Interviewer: The target is an RNA polymerase sigma factor from Marinimicrobia bacterium, possibly just one domain: MIYHLFFRMLKDHDEAKDLTQDTFFKAYKKYNSFRHESSVSTWLYRIAVNTGINYLKRKKYIAERTKGEAAMVNAGTDPGVSVEFDYSALTNAISKLSPRQQSVVILRVYQNLPFRQIANIVGGTENAAKVNFSHAIKNLRSILKGVKK

The starting design is a 94-residue minibinder: SDDDDEEELREAIREFKRILEEIKEAARRAGPEDEEFGEAALADPEAALRFVKRRFKAGGDPRELREEVEDHIAFLEIIEELAERAEERRRRRR

A model of the two together, with the target as the first chain:
């Protein structure tokens, strides 16, 4: 389900709802181009994953631009709740992966897809999807160790 | 039969469950907001185990299924580290 995919990625109901609507709008616009070479669900996952990745890139870009402003405001009002920090660190780490690595991690872990189906969604071979997942996990660990907290 | 492969799958499932419980416990100790993060970050891990068990009963290859469980474990270990950092940070503020 597309909404639950986005909620798992973002942990925000309004953002997940907006991306779900955007995904179905894009799917509606592209339906006549869909050649039924894959299942409807595989095709929708392809659109949804691309939509979610683009949103994470945009969110990362905005966060970097406003980091100084957000830090000053939060320093005055933020009680130091660790929940937002822990989630932000995970989403930031995922956003630093290549688009293909992001897709493979999200589909493997959040959607429980076999690598055969992941390869159909992202392109490439089943073995390439496995390699991308392994590299993605290694990169996530390295990124998160470098982010000291 | 491939009893060794099935036992390795069962061991991977037990490890998955153990790490999942550690994440939940660390999130609980860190506080209510961190508990909600743990649940949201895991996003229905029991569904992952249900899919693995269903495919095993349907004749799925236990070696391939073990790899799936181990891939989930690798991601859960990342979440576990984040939950432990949150718990440690909250203790230091007390």
């Amino acid at each position: 389900m597309i909404y639950h995919l986005f909620f798992r990625m973002l942990k925000d109901h309004d953002e997940a709802k907006d991306l779900t609507q955007d995904t179905f709008f894009k799917a509606y616009k592209k339906y006549n181009s869909f050649r039924h070479e894959s299942s409807v669900s595989t095709w929708l996952y392809r659109i949804a994953v691309n939509t979610g990745i683009n949103y994470l890139k945009r969110k990362k870009y905005i966060a970097e631009r406003t980091k100084g402003e957000a830090a000053m405001v939060n320093a005055g009002t933020d009680p130091g709740v660790s929940v937002e920090f822990d989630y932000s660190a995970l989403t930031n780490a995922i956003s630093k992966l290549s688009p293909r690595q992001q897709s493979v991690v999200i589909l493997r872990v959040y959607q429980n897809l076999p690598f055969r189906q992941i390869a159909n969604i992202v392109g490439g071979t089943e073995n390439a999807a496995k390699v991308n997942f392994s590299h993605a996990i290694k990169n996530l660990r390295s990124i998160l160790k470098g982010v000291k907290k | 039969s491939d009893d060794d492969d099935e036992e390795e799958l069962r061991e991977a499932i037990r490890e998955f469950k153990r790490i999942l419980e550690e994440i939940k416990e660390a999130a609980r100790r860190a506080g209510p907001e961190d508990e909600e993060f743990g649940e949201a970050a895991l996003a229905d891990p029991e569904a992952a185990l249900r899919f693995v068990k269903r495919r095993f009963k349907a004749g799925g290859d236990p070696r391939e299924l073990r790899e799936e469980v181990e891939d989930h474990i690798a991601f859960l270990e990342i979440i576990e580290e984040l939950a432990e950092r949150a718990e440690e940070r909250r203790r230091r503020r007390r």

Where do they meet?

Designer: The binder's third helix lies across a greasy target patch including Val105, Val109 and Ile137, bordered by Arg108 and Arg141. Its second helix reaches toward target Asp86 and Tyr87. Every complex here is modelled, and every outcome is a prediction rather than a measurement.

Interviewer: Tell me whether the binder replacements p.Ala74Phe and p.Phe75Ile affect binding.

Designer: They seem to: predicted binding weakens sharply, with no reliable pose. Binder Phe75 originally nestles among target Leu90, Val105, Val109, Tyr110 and Ile137, while Ala74 grazes Ile137. Isoleucine may underfill that pocket, or the new ring may crowd its edge.

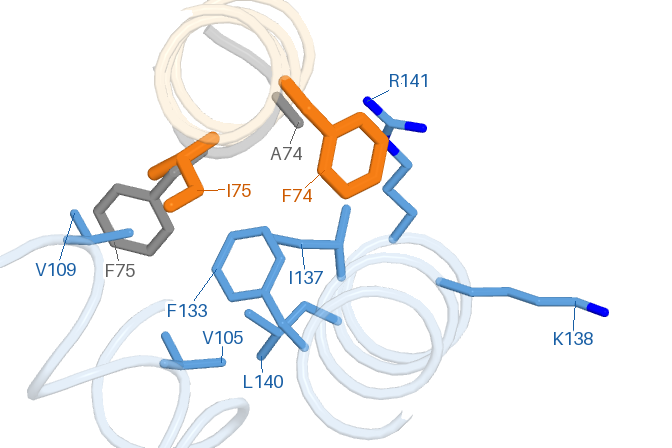
Replacements p.Ala74Phe and p.Phe75Ile, overlaid on the earlier pose near Val109 and Ile137, with old side chains gray, new ones orange and target residues blue. In every panel, a dashed line is a polar contact in that particular model; the text counts only contacts that most of the models share.

Interviewer: Should p.Ala40Pro with p.Arg55Ile go into affinity maturation?

Designer: No; the pair seems to undermine predicted binding, and the pose is uncertain. Binder Ala40 rests against target Lys11, and Arg55 brushes Asn112. Proline could distort the second helix, though either replacement might be responsible.

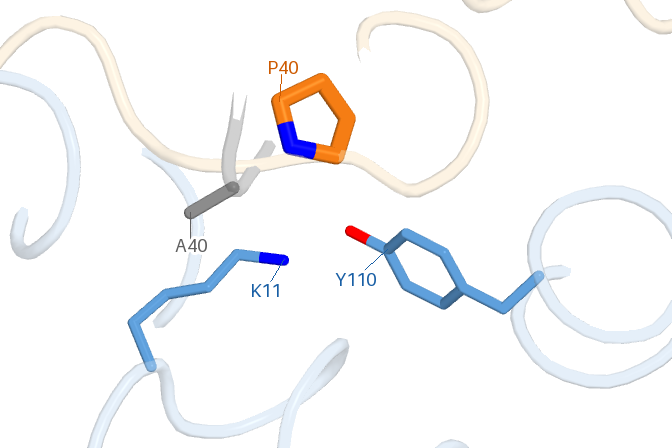
Replacement p.Ala40Pro, overlaid on the earlier pose near target Lys11 and Tyr110.

Interviewer: Would a candidate with p.Glu67Asp and p.Asp71Glu outcompete the running best?

Designer: No, it is predicted to lose badly, without settling into a pose. Binder Glu67 pairs with target Lys130, and Asp71 pairs with Arg108 while touching Phe115 and Phe133. Both charges survive the replacements, so side-chain length probably matters.

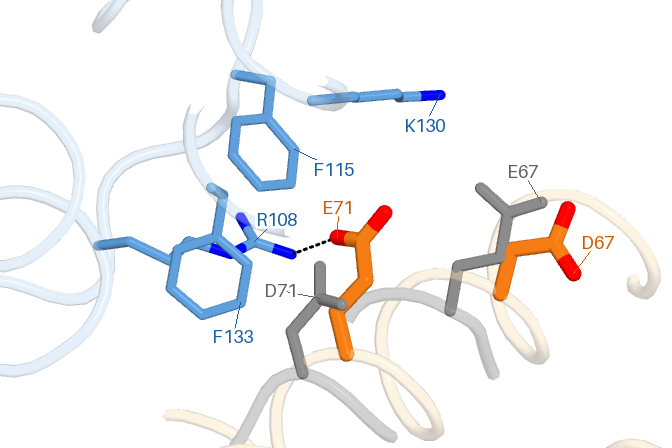
Replacements p.Glu67Asp and p.Asp71Glu with target Arg108, Phe115, Lys130 and Phe133.

Interviewer: Up, down, or flat: binding after p.Glu33Asp and p.Glu68Asp?

Designer: Down, in the model. Binder position 33 makes no lasting contact either way. Position 68 goes from leaning on target Arg108 to forming a salt bridge with it, but the pose shifts and binder Glu64 loses its bridge to Arg116. The gain may not cover that cost.

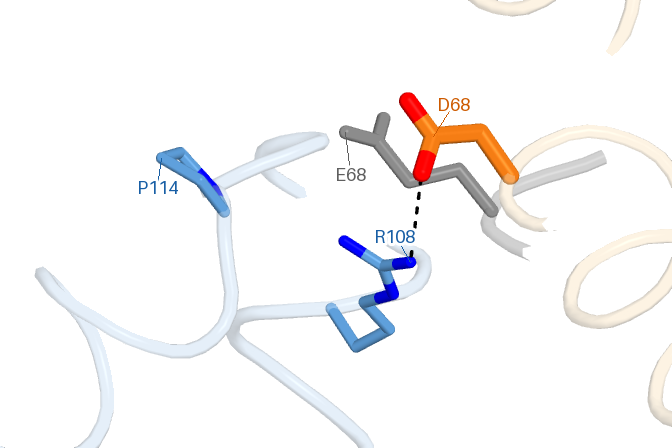
Replacement p.Glu68Asp with target Arg108 and Pro114.

Interviewer: Do p.Ala41Leu and p.His72Gln make this a weaker binder?

Designer: No, a stronger one by prediction, and this becomes the running best. Alanine hardly reaches the target, whereas leucine contacts its Lys11 and Tyr87 in a shifted pose. Glutamine trades histidine's hydrogen bond to target Asn112 for bonds to the Arg108 and Val109 backbone, and binder Glu68 picks up Asn112. Either replacement could be helping.

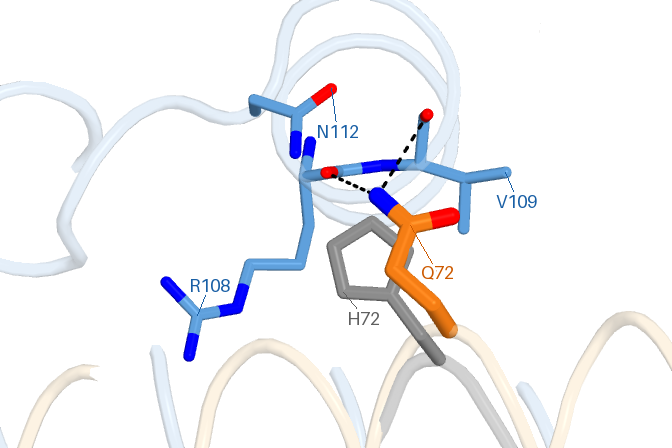
Replacement p.His72Gln with target Arg108, Val109 and Asn112.

Interviewer: Tell me whether adding p.Ala27Leu affects binding.

Designer: It seems to: predicted binding improves, so it stays. This first-helix position already touches Phe85 in a target loop, and leucine presumably covers more of the ring. Binder Asp34 also gains contact with the loop's Glu84.

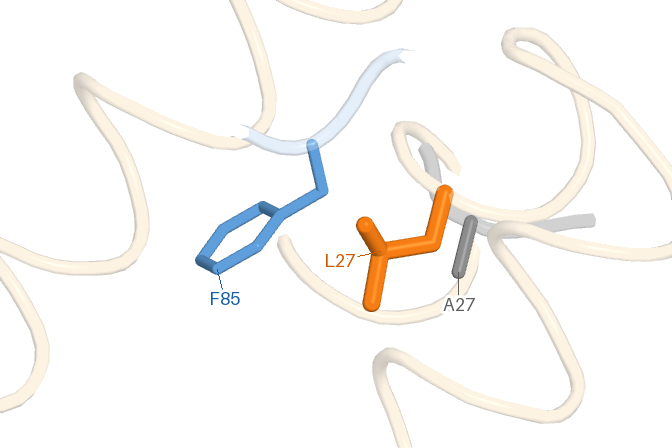
Replacement p.Ala27Leu beside target Phe85, with the old binder overlaid on the new pose.

Interviewer: Should p.Asp71Asn with p.Phe75Tyr go into affinity maturation?

Designer: No; they seem to undermine predicted binding severely, leaving no trustworthy pose. Asparagine removes the charge that pairs with target Arg108, and tyrosine brings a hydroxyl to the largely nonpolar pocket around Val105 and Ile137. Either could be costly.

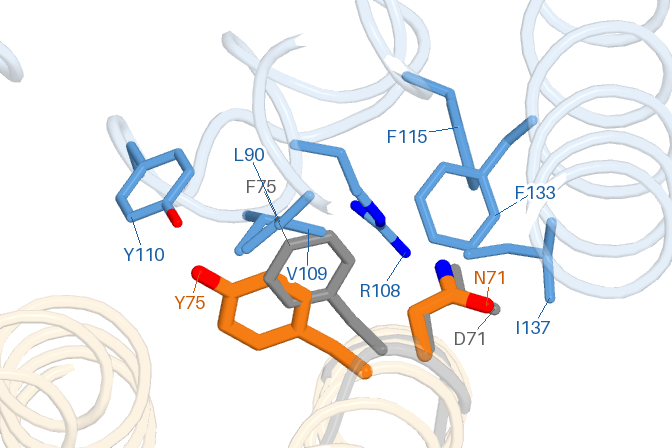
Replacements p.Asp71Asn and p.Phe75Tyr, overlaid on the earlier pose near target Arg108, Val109 and Ile137.

Interviewer: Would p.Glu77Leu with p.Arg92Gln outcompete the running best?

Designer: No, that candidate is expected to lose heavily, and its placement is unresolved. Binder Glu77 forms a salt bridge with target Arg141, which leucine cannot do. Binder Arg92 hydrogen-bonds to the target's Lys149 backbone, which the shorter glutamine might miss.

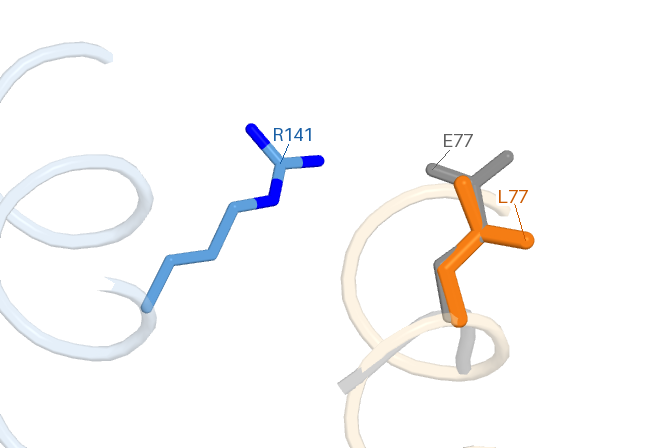
Replacement p.Glu77Leu, overlaid on the earlier pose near target Arg141.

Interviewer: Up, down, or flat: binding after p.Ile79Lys?

Designer: Far down, as predicted. Binder Ile79 sits against target Phe85 and Leu90; lysine only skims Leu90. The pose shifts, and binder Leu27 loses Phe85 too. A charge seems poorly suited to this oily cluster.

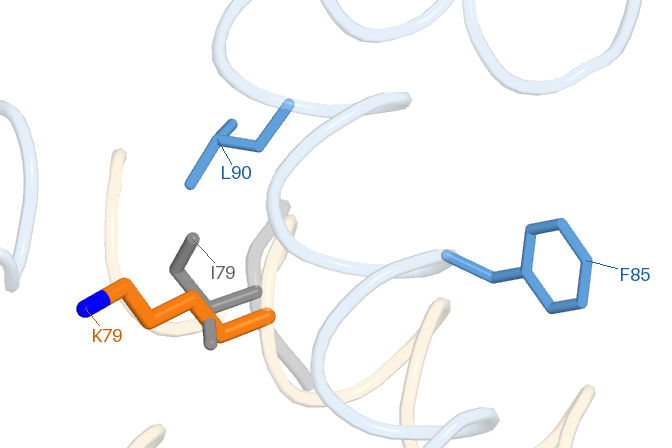
Replacement p.Ile79Lys with target Phe85 and Leu90.

Interviewer: Do p.Pro45Leu and p.Arg90Ser make this a weaker binder?

Designer: No, it is modelled as stronger, and both carry forward. Proline has no stable target contact, but leucine lies against target Tyr110, as binder Asp44 now does. Binder position 90 only brushes target Glu84 either way. The added packing is the likelier explanation, though it isn't isolated.

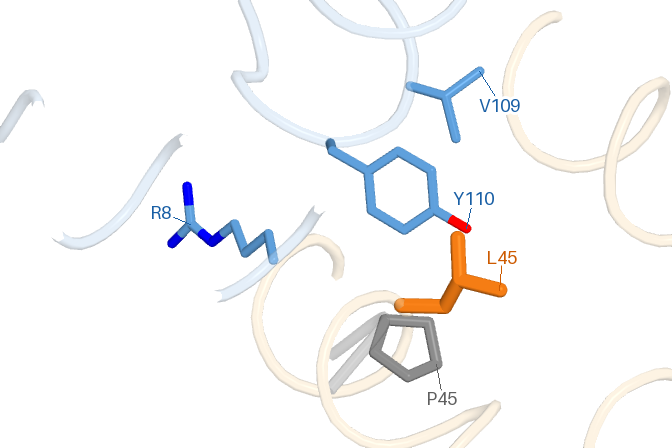
Replacement p.Pro45Leu with target Arg8, Val109 and Tyr110.

Interviewer: Tell me whether p.Glu64Pro with p.Gln72Ser affects binding.

Designer: It seems to: predicted binding weakens greatly. Proline gives up binder Glu64's salt bridge to target Arg116 and may strain the third helix. Serine loses glutamine's hydrogen bond to the target's Val109 backbone, probably because it is too short.

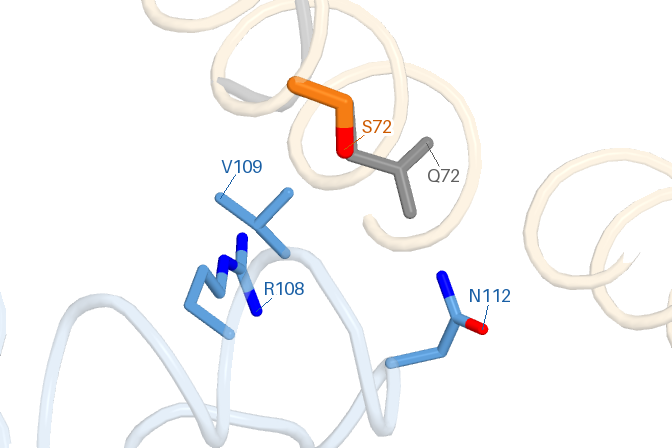
Replacement p.Gln72Ser with target Arg108, Val109 and Asn112.

Interviewer: Should p.Phe75Asn with p.Ile78Lys go into affinity maturation?

Designer: No; predicted binding collapses, and no convincing pose emerges. Both binder residues normally cover target Ile137 and Leu140. An amide and a charged amine there would probably shed water without finding good partners in return.

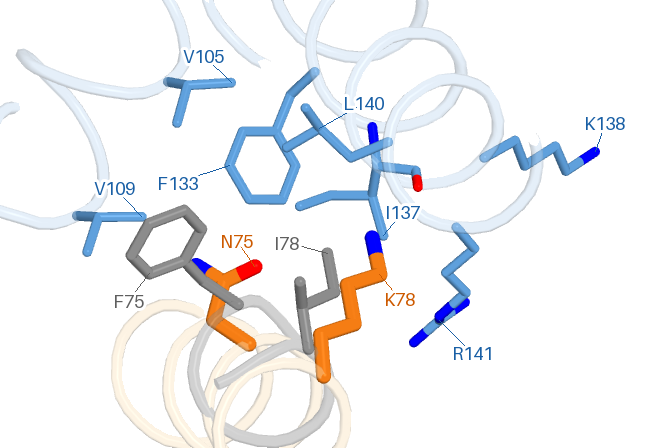
Replacements p.Phe75Asn and p.Ile78Lys, overlaid on the earlier pose near target Val109, Ile137 and Leu140.

Interviewer: Would p.Ala40Glu with p.Glu77Tyr outcompete the running best?

Designer: No, it is predicted to trail by a wide margin. Binder Ala40 now just grazes target Lys11, and glutamate finds no lasting partner. Tyrosine replaces the salt bridge to target Arg141 with a glancing touch. Both candidates lacking Glu77 suffer, suggesting its charge matters, although each has a second replacement.

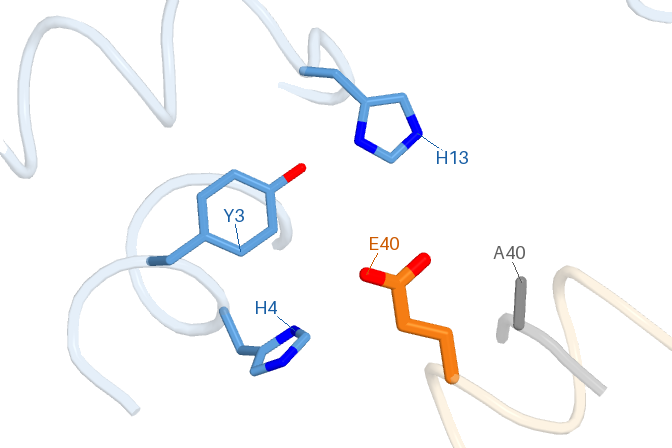
Replacement p.Ala40Glu with target Tyr3, His4 and His13.

Interviewer: Up, down, or flat: binding after p.Asp34His?

Designer: Steeply down, in the prediction. Binder Asp34 hydrogen-bonds to the backbone of target Glu84 and Phe85, while histidine merely brushes Val83 and Asp86. The loop is acidic, yet its backbone amides apparently suit a compact carboxylate.

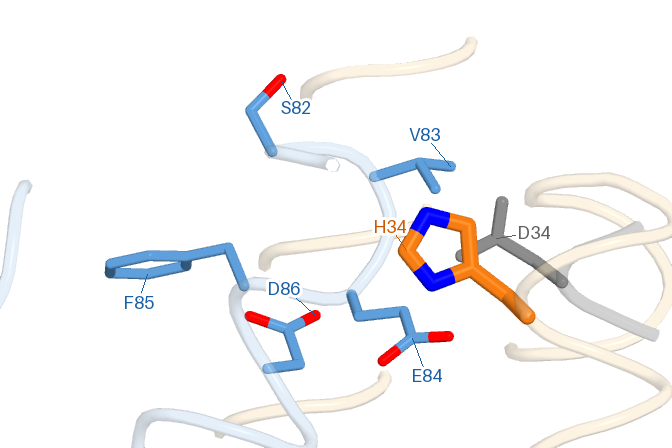
Replacement p.Asp34His with the target loop from Ser82 to Asp86.

Interviewer: Do p.Asp44Pro and p.Ile78Val make this a weaker binder?

Designer: No, a stronger one is predicted, and both are kept. Proline retains contact with target Tyr110 but drops aspartate's contact with Arg8 and salt bridge to Lys11. Valine stays nonpolar but touches target Leu140 and Arg141 more lightly than isoleucine. Binder Asp71 gains contact with Phe115, but the contacts don't readily explain the improvement.

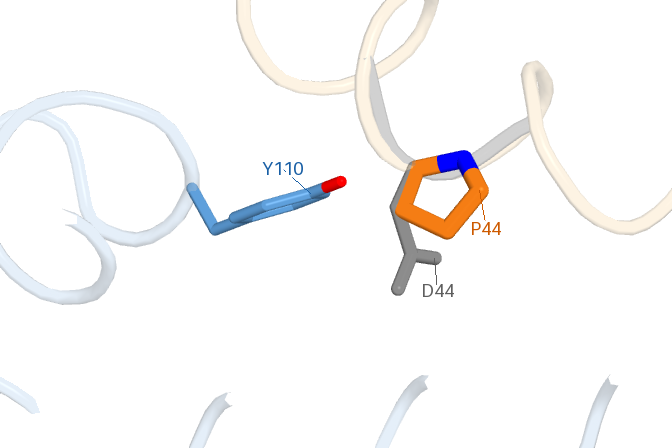
Replacement p.Asp44Pro beside target Tyr110, with the old binder overlaid on the new pose.

Interviewer: Which design is best overall?

Designer: That last candidate, which has a confidently modelled interface and is predicted to bind far better than the start. It carries p.Ala27Leu, p.Ala41Leu, p.Asp44Pro, p.Pro45Leu, p.His72Gln, p.Ile78Val and p.Arg90Ser.

Its sequence is: SDDDDEEELREAIREFKRILEEIKEALRRAGPEDEEFGEALLAPLEAALRFVKRRFKAGGDPRELREEVEDQIAFLEVIEELAERAEERSRRRR

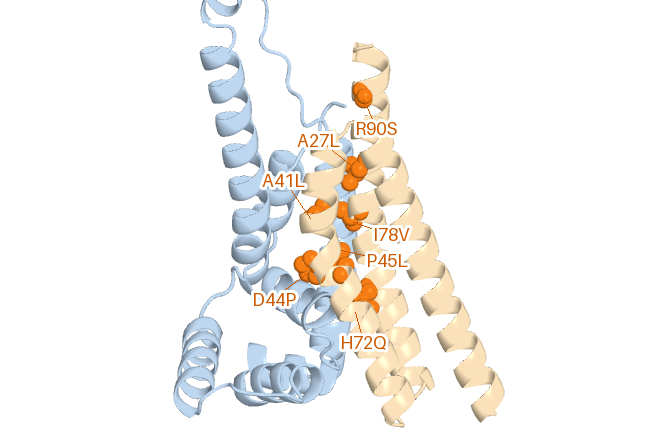
The final complex, with the target pale blue, the binder pale orange and side chains differing from the start as orange spheres.

Interviewer: What does this target want from a binder?

Designer: The predictions favor nonpolar cover in three places. Binder Phe75 fills the pocket around target Val105, Val109 and Ile137, with a modest hydrophobic residue alongside at 78. Binder Leu27, Leu41, Ile79 and Leu82 gather around target Phe85. Binder Pro44 and Leu45 rest on target Tyr110.

They also favor polar groups of the appropriate reach: binder Asp34 and Gln72 for exposed target backbone, and Asp71 and Glu77 for target Arg108 and Arg141.

The clearest things to avoid are lysine at binder position 79 and histidine at 34, each tested alone. Paired replacements also argue against changing Phe75, putting a charge at 78, or altering Asp71 or Glu77, even when the change looks conservative.